The target is a MIP18 family-like domain-containing protein from Thermaceae.

Target sequence: MGGRGAGLGAILKAMDEARKELPTKEQVLEALKVVYDPEIPVNIVDLGLVYDVEVHENGVVDVTMTLTAIGCPAQDVVKADAEMAVMRLPGVQGVNVEFVWTPPWTPARMTEEGKRMMRMFGFNV

Starting minibinder sequence: PPIHRAEIEVGGHRWAVEYELIEADPEGNALARVRLVSLDDPSLRYRYRARPLAVESPEQVRNIILNFARFYAERLLAAQ

Predicted complex (target, then binder):
Amino acid sequence: MGGRGAGLGAILKAMDEARKELPTKEQVLEALKVVYDPEIPVNIVDLGLVYDVEVHENGVVDVTMTLTAIGCPAQDVVKADAEMAVMRLPGVQGVNVEFVWTPPWTPARMTEEGKRMMRMFGFNV
Amino acid sequence: PPIHRAEIEVGGHRWAVEYELIEADPEGNALARVRLVSLDDPSLRYRYRARPLAVESPEQVRNIILNFARFYAERLLAAQ
């Protein structure tokens, strides 16, 4: 029988959970907003290029994303930038960024903020 | 393909912008190669590709490319 098991255990668990707390999907998406598309200088989240985020219990984050055109020569730069942005989040142990081309990106995937940024550049969106 | 030229002012600098359209399709999607250079500090320079989508006129293409150039000029100045 631990002397202070229930009270101390709850305190230690709360401290441990705070230190090991993994980012939410929303926190990962927010972190990714520092990453810009190299041909349309709007962040990849507001452009709707990030299709999925999965945060695993071991601290690995999987990001599934696309680009506005197949064969963009800066794909490796965007991948590295996205990996770095997510890697900075507390609790992240690894980052995998996978590019997919299906479904193809369309302007309808942009957030309202992405559309506002595009309109400021002169697009009709 | 013709080289288009413009001058913009950002952050107290004058900037030369040169661009060349390298792709265009009937849906109004374009791709341009762009060179941006400060005339007041030529070490401040950047080359990029711009992808204006669903544009309706050459004037809209030009405006989008120049607005991108203003964005990059501001980032170049901020990085100093």

All structures and binding effects here are computed, not measured.

Round 1 makes R51T in the starting design, the first parent. The binder's R51, on strand 4, meets the target's E39 through packing, a salt bridge and a hydrogen bond between backbones. What is the verdict on R51T?

Prediction: Strongly detrimental. The variant cannot be placed reliably on the target, probably because short, uncharged threonine cannot replace the salt bridge.

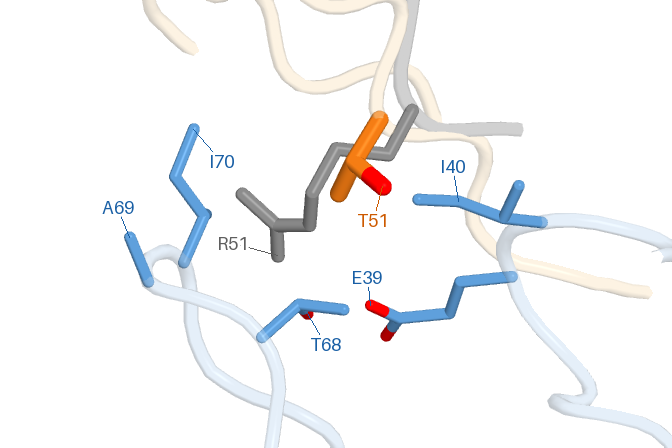
R51T is shown with target residues E39, I40, T68, A69 and I70, with the old side chain gray, the new one orange and the target's residues blue. The close-ups each come from a single predicted structure, whose polar contacts are dashed; only those that persist from model to model count as bonds in the text.

Round 2 tries Q60S on binder helix 1, where Q60 hydrogen-bonds to the backbone of the target's G122. Which direction does binding move?

Prediction: Sharply downward. No dependable bound arrangement emerges. Serine is also polar, but may be too short to reach that backbone.

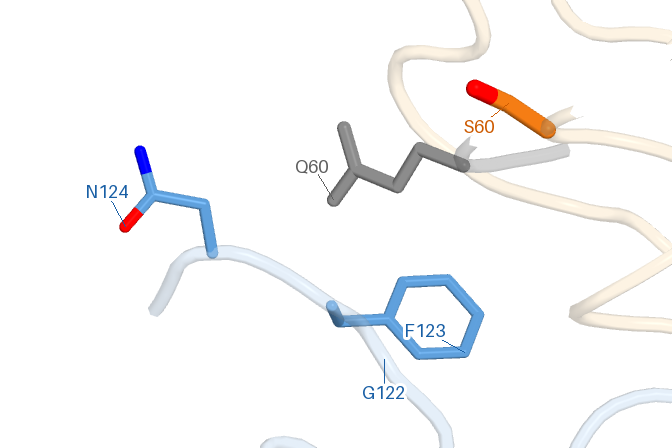
Q60S is shown with target residues G122, F123 and N124.

Round 3 makes A32Y on binder strand 3, where alanine has no lasting contact with the target. Is the variant a stronger binder than the parent, or a weaker one?

Prediction: A much weaker one. Tyrosine makes no lasting contact either, yet the binder loses R49's salt bridge to the target's E39 and R51's packing against it. The added bulk may disturb the interface indirectly.

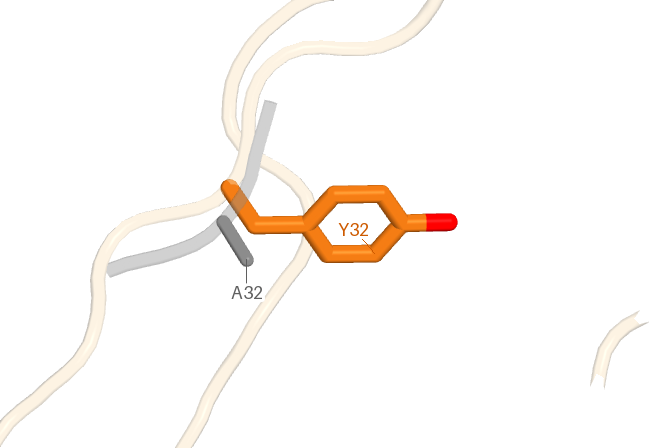
A32Y is shown, with no target residue near enough to draw.

Round 4 brings F71S to binder helix 1, where F71 rests against the target's Y36, P41 and F121. Is it likely to strengthen binding?

Prediction: No, it probably weakens it greatly. The binder's placement becomes uncertain, presumably because a small polar side chain cannot cover this patch of rings.

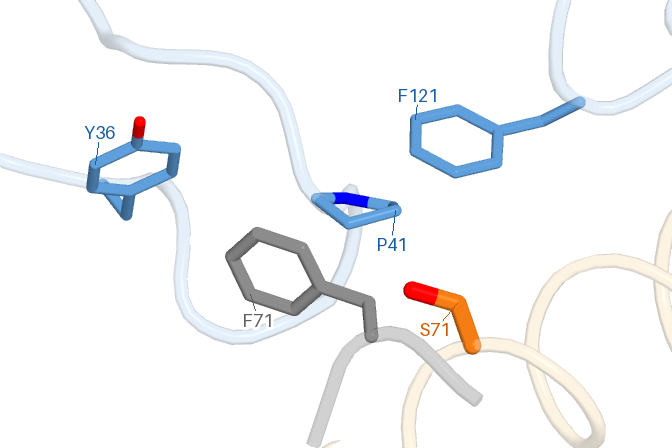
F71S is shown with target residues Y36, P41 and F121.

Round 5 tries Y72I, replacing the binder's next helix residue, which leans on the target's P41. Does the variant lose affinity?

Prediction: Yes, much affinity is lost, and no convincing complex forms. Flat aromatic rings stack well on proline, and branched isoleucine may be unable to copy that fit.

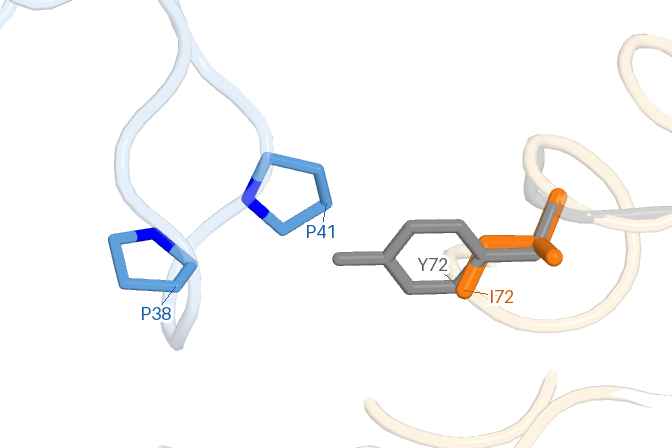
Y72I is laid onto the parent's pose, with target residues P38 and P41.

In round 6, consider L53F, in a binder loop where leucine touches the target's I40, W105 and F123. Does it raise, lower or preserve binding?

Prediction: It raises it. Phenylalanine keeps those contacts and adds the target's P107 and M118, while binder R51 picks up target A69. The larger ring seems to fill this hydrophobic patch more fully. The L53F variant becomes the parent.

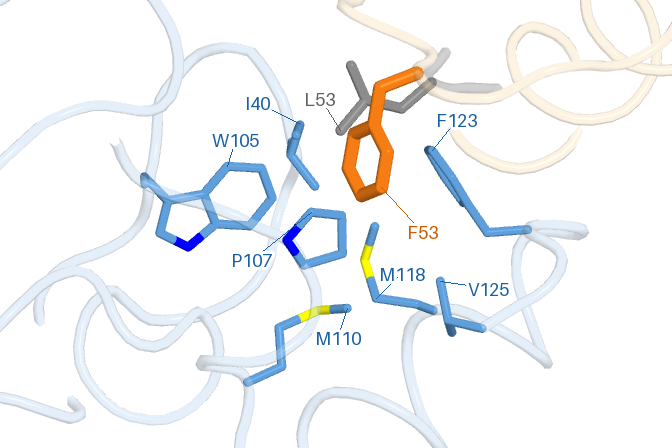
L53F is shown with target residues I40, W105, P107, M110, M118, F123 and V125.

Round 7 makes R51Y. Binder R51 now lies against the target's E39 and A69, with its salt bridge and backbone hydrogen bond to E39 intact. What is the verdict?

Prediction: Detrimental. Tyrosine keeps the backbone bond and packs against the target's I40 and T68 instead. That packing apparently does not repay the lost charge pairing.

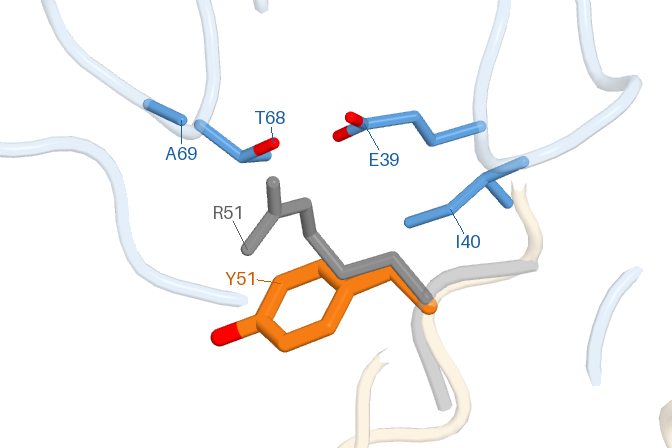
R51Y is shown with target residues E39, I40, T68 and A69.

Round 8 tries P52L on binder strand 4, where proline only grazes the target's F123. Which way does binding move?

Prediction: Upward. Leucine settles against target F123, and binder R51 trades its contact with target A69 for one with I40. Added hydrophobic contact is a likely cause, and lifting proline's constraint on the backbone may help. The parent is now L53F+P52L.

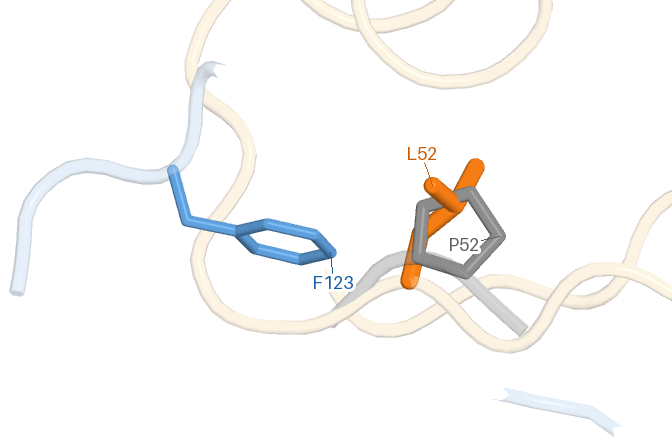
P52L is shown with target residue F123.

Round 9 makes A50K on binder strand 4, where alanine just brushes the target's E39. Is this a stronger binder than the parent, or a weaker one?

Prediction: A far weaker one, with no trustworthy bound structure. A positive charge near glutamate looks attractive, but this position may have no room for a long side chain.

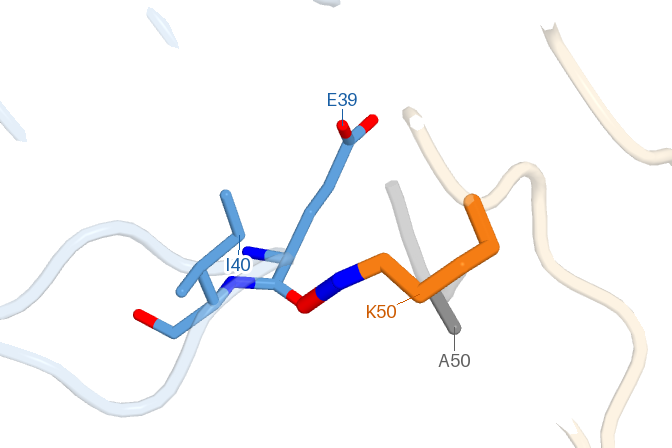
A50K is shown with target residues E39 and I40.

Round 10 tries E20R on binder strand 2, where glutamate makes no consistent target contact. Is it likely to strengthen binding?

Prediction: No, it is probably neutral. Arginine does not engage the target either, which may be why reversing the charge matters little. The edit is not kept.

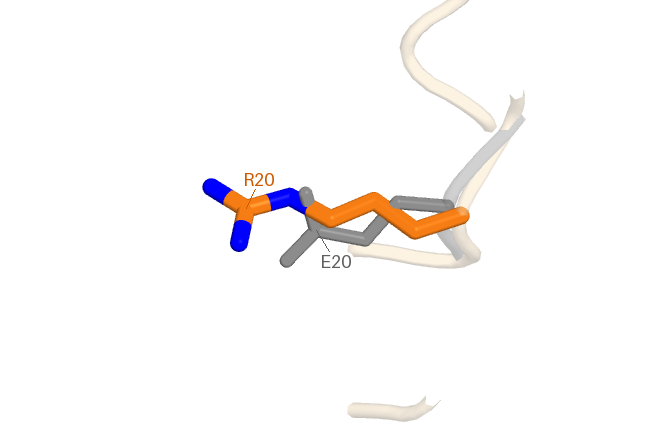
E20R is shown, with no target residue near enough to draw.

Round 11 makes E27Q at a binder loop position with no lasting target contact. Does the variant lose affinity?

Prediction: No, affinity is preserved. Glutamine also stays out of the interface, so the charge seems dispensable here. The parent is unchanged.

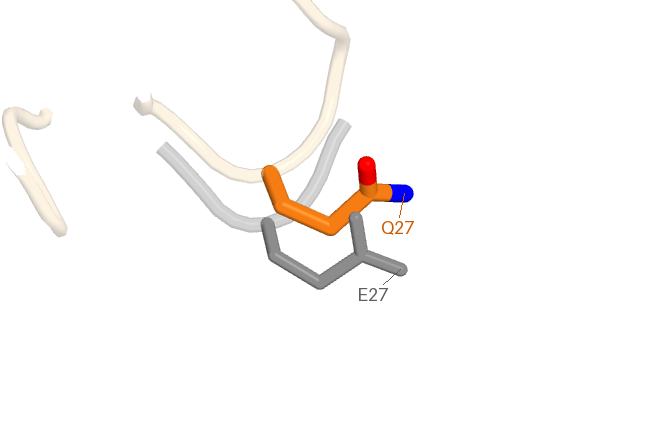
E27Q is shown, with no target residue close enough to include.

In round 12, consider E56R, in a binder loop where glutamate hydrogen-bonds to the target's N124. Does it raise, lower or preserve binding?

Prediction: It preserves it. Arginine only skims target N124, suggesting that the hydrogen bond contributes little, perhaps because water can substitute. The parent keeps E56.

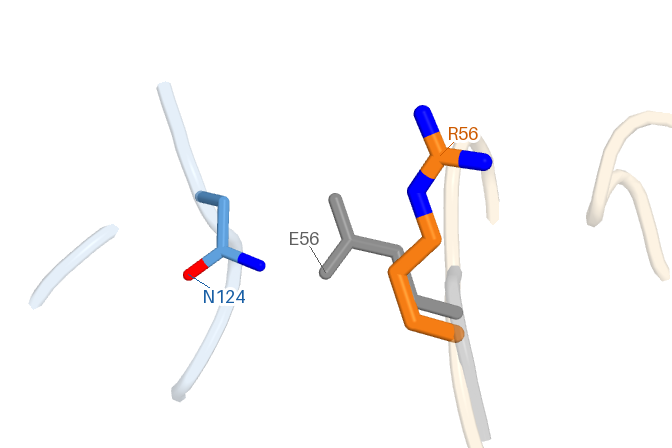
E56R is shown with target residue N124.

Round 13 tries A50I, at the binder alanine that lightly touches the target's E39. What is the verdict?

Prediction: Strongly detrimental. Isoleucine touches E39 just as lightly, but binder F68 loses its packing against target I40, and binder F71 against target Y36. Extra bulk on the strand may shift how the helix sits.

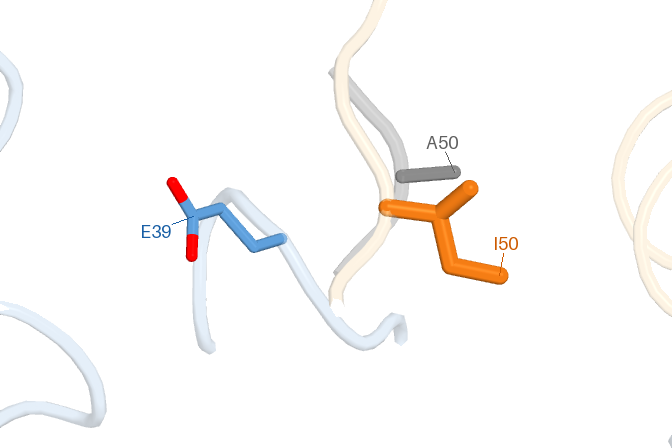
A50I is shown with target residue E39.

Round 14 makes N63H on binder helix 1, where asparagine has only glancing contact with the target's F121 and G122. Which direction does binding move?

Prediction: Nowhere; it stays about flat. Histidine brushes the same residues, so it probably adds nothing at this margin of the interface. The parent keeps N63.

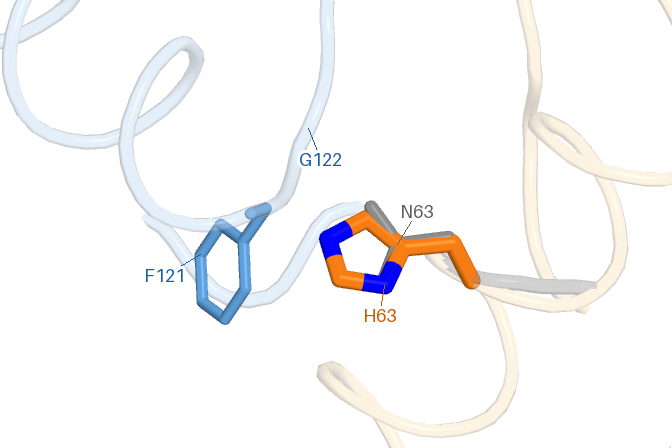
N63H is shown with target residues F121 and G122.

Round 15 tries R51I. Binder R51 packs against the target's E39 and I40, and holds E39 by its salt bridge and backbone hydrogen bond. Is the variant a stronger binder than the parent, or a weaker one?

Prediction: A much weaker one. Isoleucine retains the packing and the backbone bond, but not the salt bridge. Binder Y72 gains a hydrogen bond to the backbone of target P38, while binder F53 loses its packing against target I40. As with threonine and tyrosine, the missing positive charge is a likely cause.

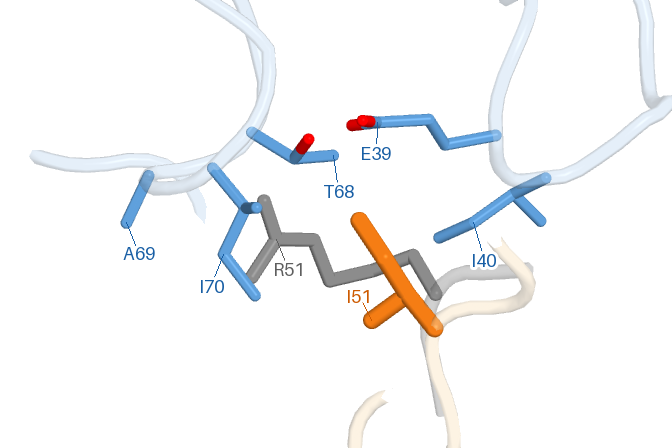
R51I is shown with target residues E39, I40, T68, A69 and I70.

Round 16 makes A50Y, replacing the binder alanine at the fringe of the target's E39. Is it likely to strengthen binding?

Prediction: No, it probably weakens it severely. Tyrosine still only grazes E39, and the contacts do not explain the drop. Together with lysine and isoleucine, it suggests a size limit here.

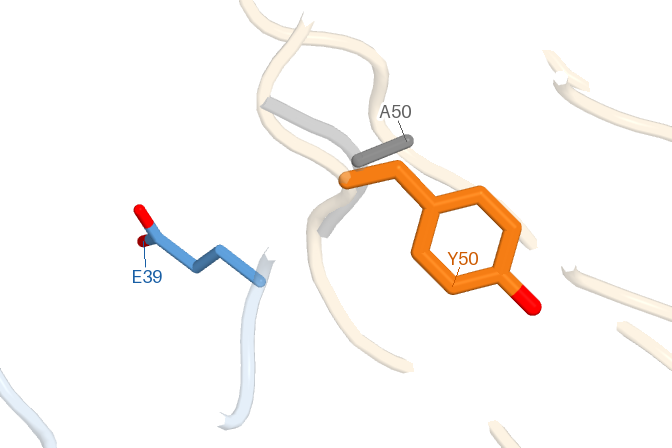
A50Y is shown with target residue E39.

Round 17 tries F53D. In the current parent, this loop phenylalanine nestles among the target's I40, W105, P107, M118, F123 and V125. Does the variant lose affinity?

Prediction: Yes, a great deal, and no clear binding mode remains. Aspartate probably leaves this hydrophobic patch unfilled and brings a charge that is costly to bury.

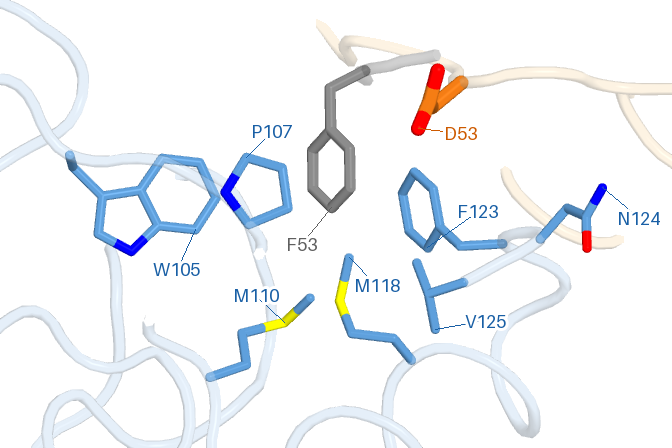
F53D is shown with target residues W105, P107, M110, M118, F123, N124 and V125.

In round 18, consider N63R, at the binder helix position that skims the target's F121 and G122. Does it raise, lower or preserve binding?

Prediction: It preserves it. Despite its reach, arginine makes the same faint contacts, so side-chain identity seems to matter little here. The edit is not carried forward.

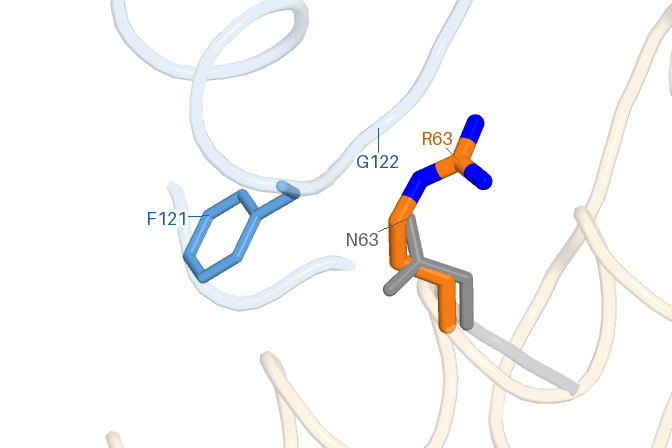
N63R is shown with target residues F121 and G122.

Round 19 makes L52K on binder strand 4, where leucine lies against the target's F123. What is the verdict?

Prediction: Strongly detrimental. The complex can no longer be modelled with confidence. Charged lysine is probably a poor substitute for leucine at this nonpolar contact, which suggests that merely removing the original proline is not enough.

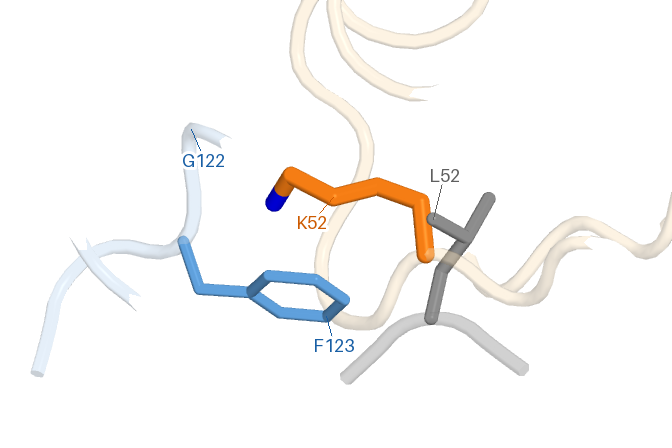
L52K is shown with target residues G122 and F123.

The best design overall is L53F+P52L. It has a confidently modelled interface and is predicted to bind far better than the starting design.

Final sequence: PPIHRAEIEVGGHRWAVEYELIEADPEGNALARVRLVSLDDPSLRYRYRARLFAVESPEQVRNIILNFARFYAERLLAAQ

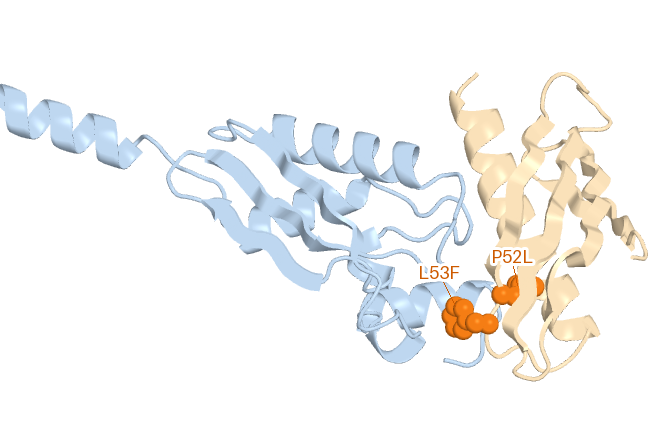
The whole final complex is shown with the target pale blue, the binder pale orange and the side chains changed by L53F+P52L as orange spheres.

The predictions favor a binder that covers this target's hydrophobic loop residues. Binder position 53 does best with a large nonpolar ring, reaching the target's I40, W105, P107, M118, F123 and V125, and position 52 with leucine against target F123. On the binder's helix, aromatic F71 and Y72 are favored around target P41. Binder I64, N67 and F68 also meet the target's F121 to F123 stretch, though no edit tests them.

The favored polar anchors are binder R51, whose positive charge pairs with target E39 alongside the untested binder R49, and binder Q60, long enough to hydrogen-bond to the backbone of target G122. Binder positions 20, 27, 56 and 63 tolerate the edits tried, without predicted gain. The predictions argue against enlarging the binder's A32 or A50, putting charge at 52 or 53, removing it from 51, shortening Q60, or giving up the rings at 71 and 72.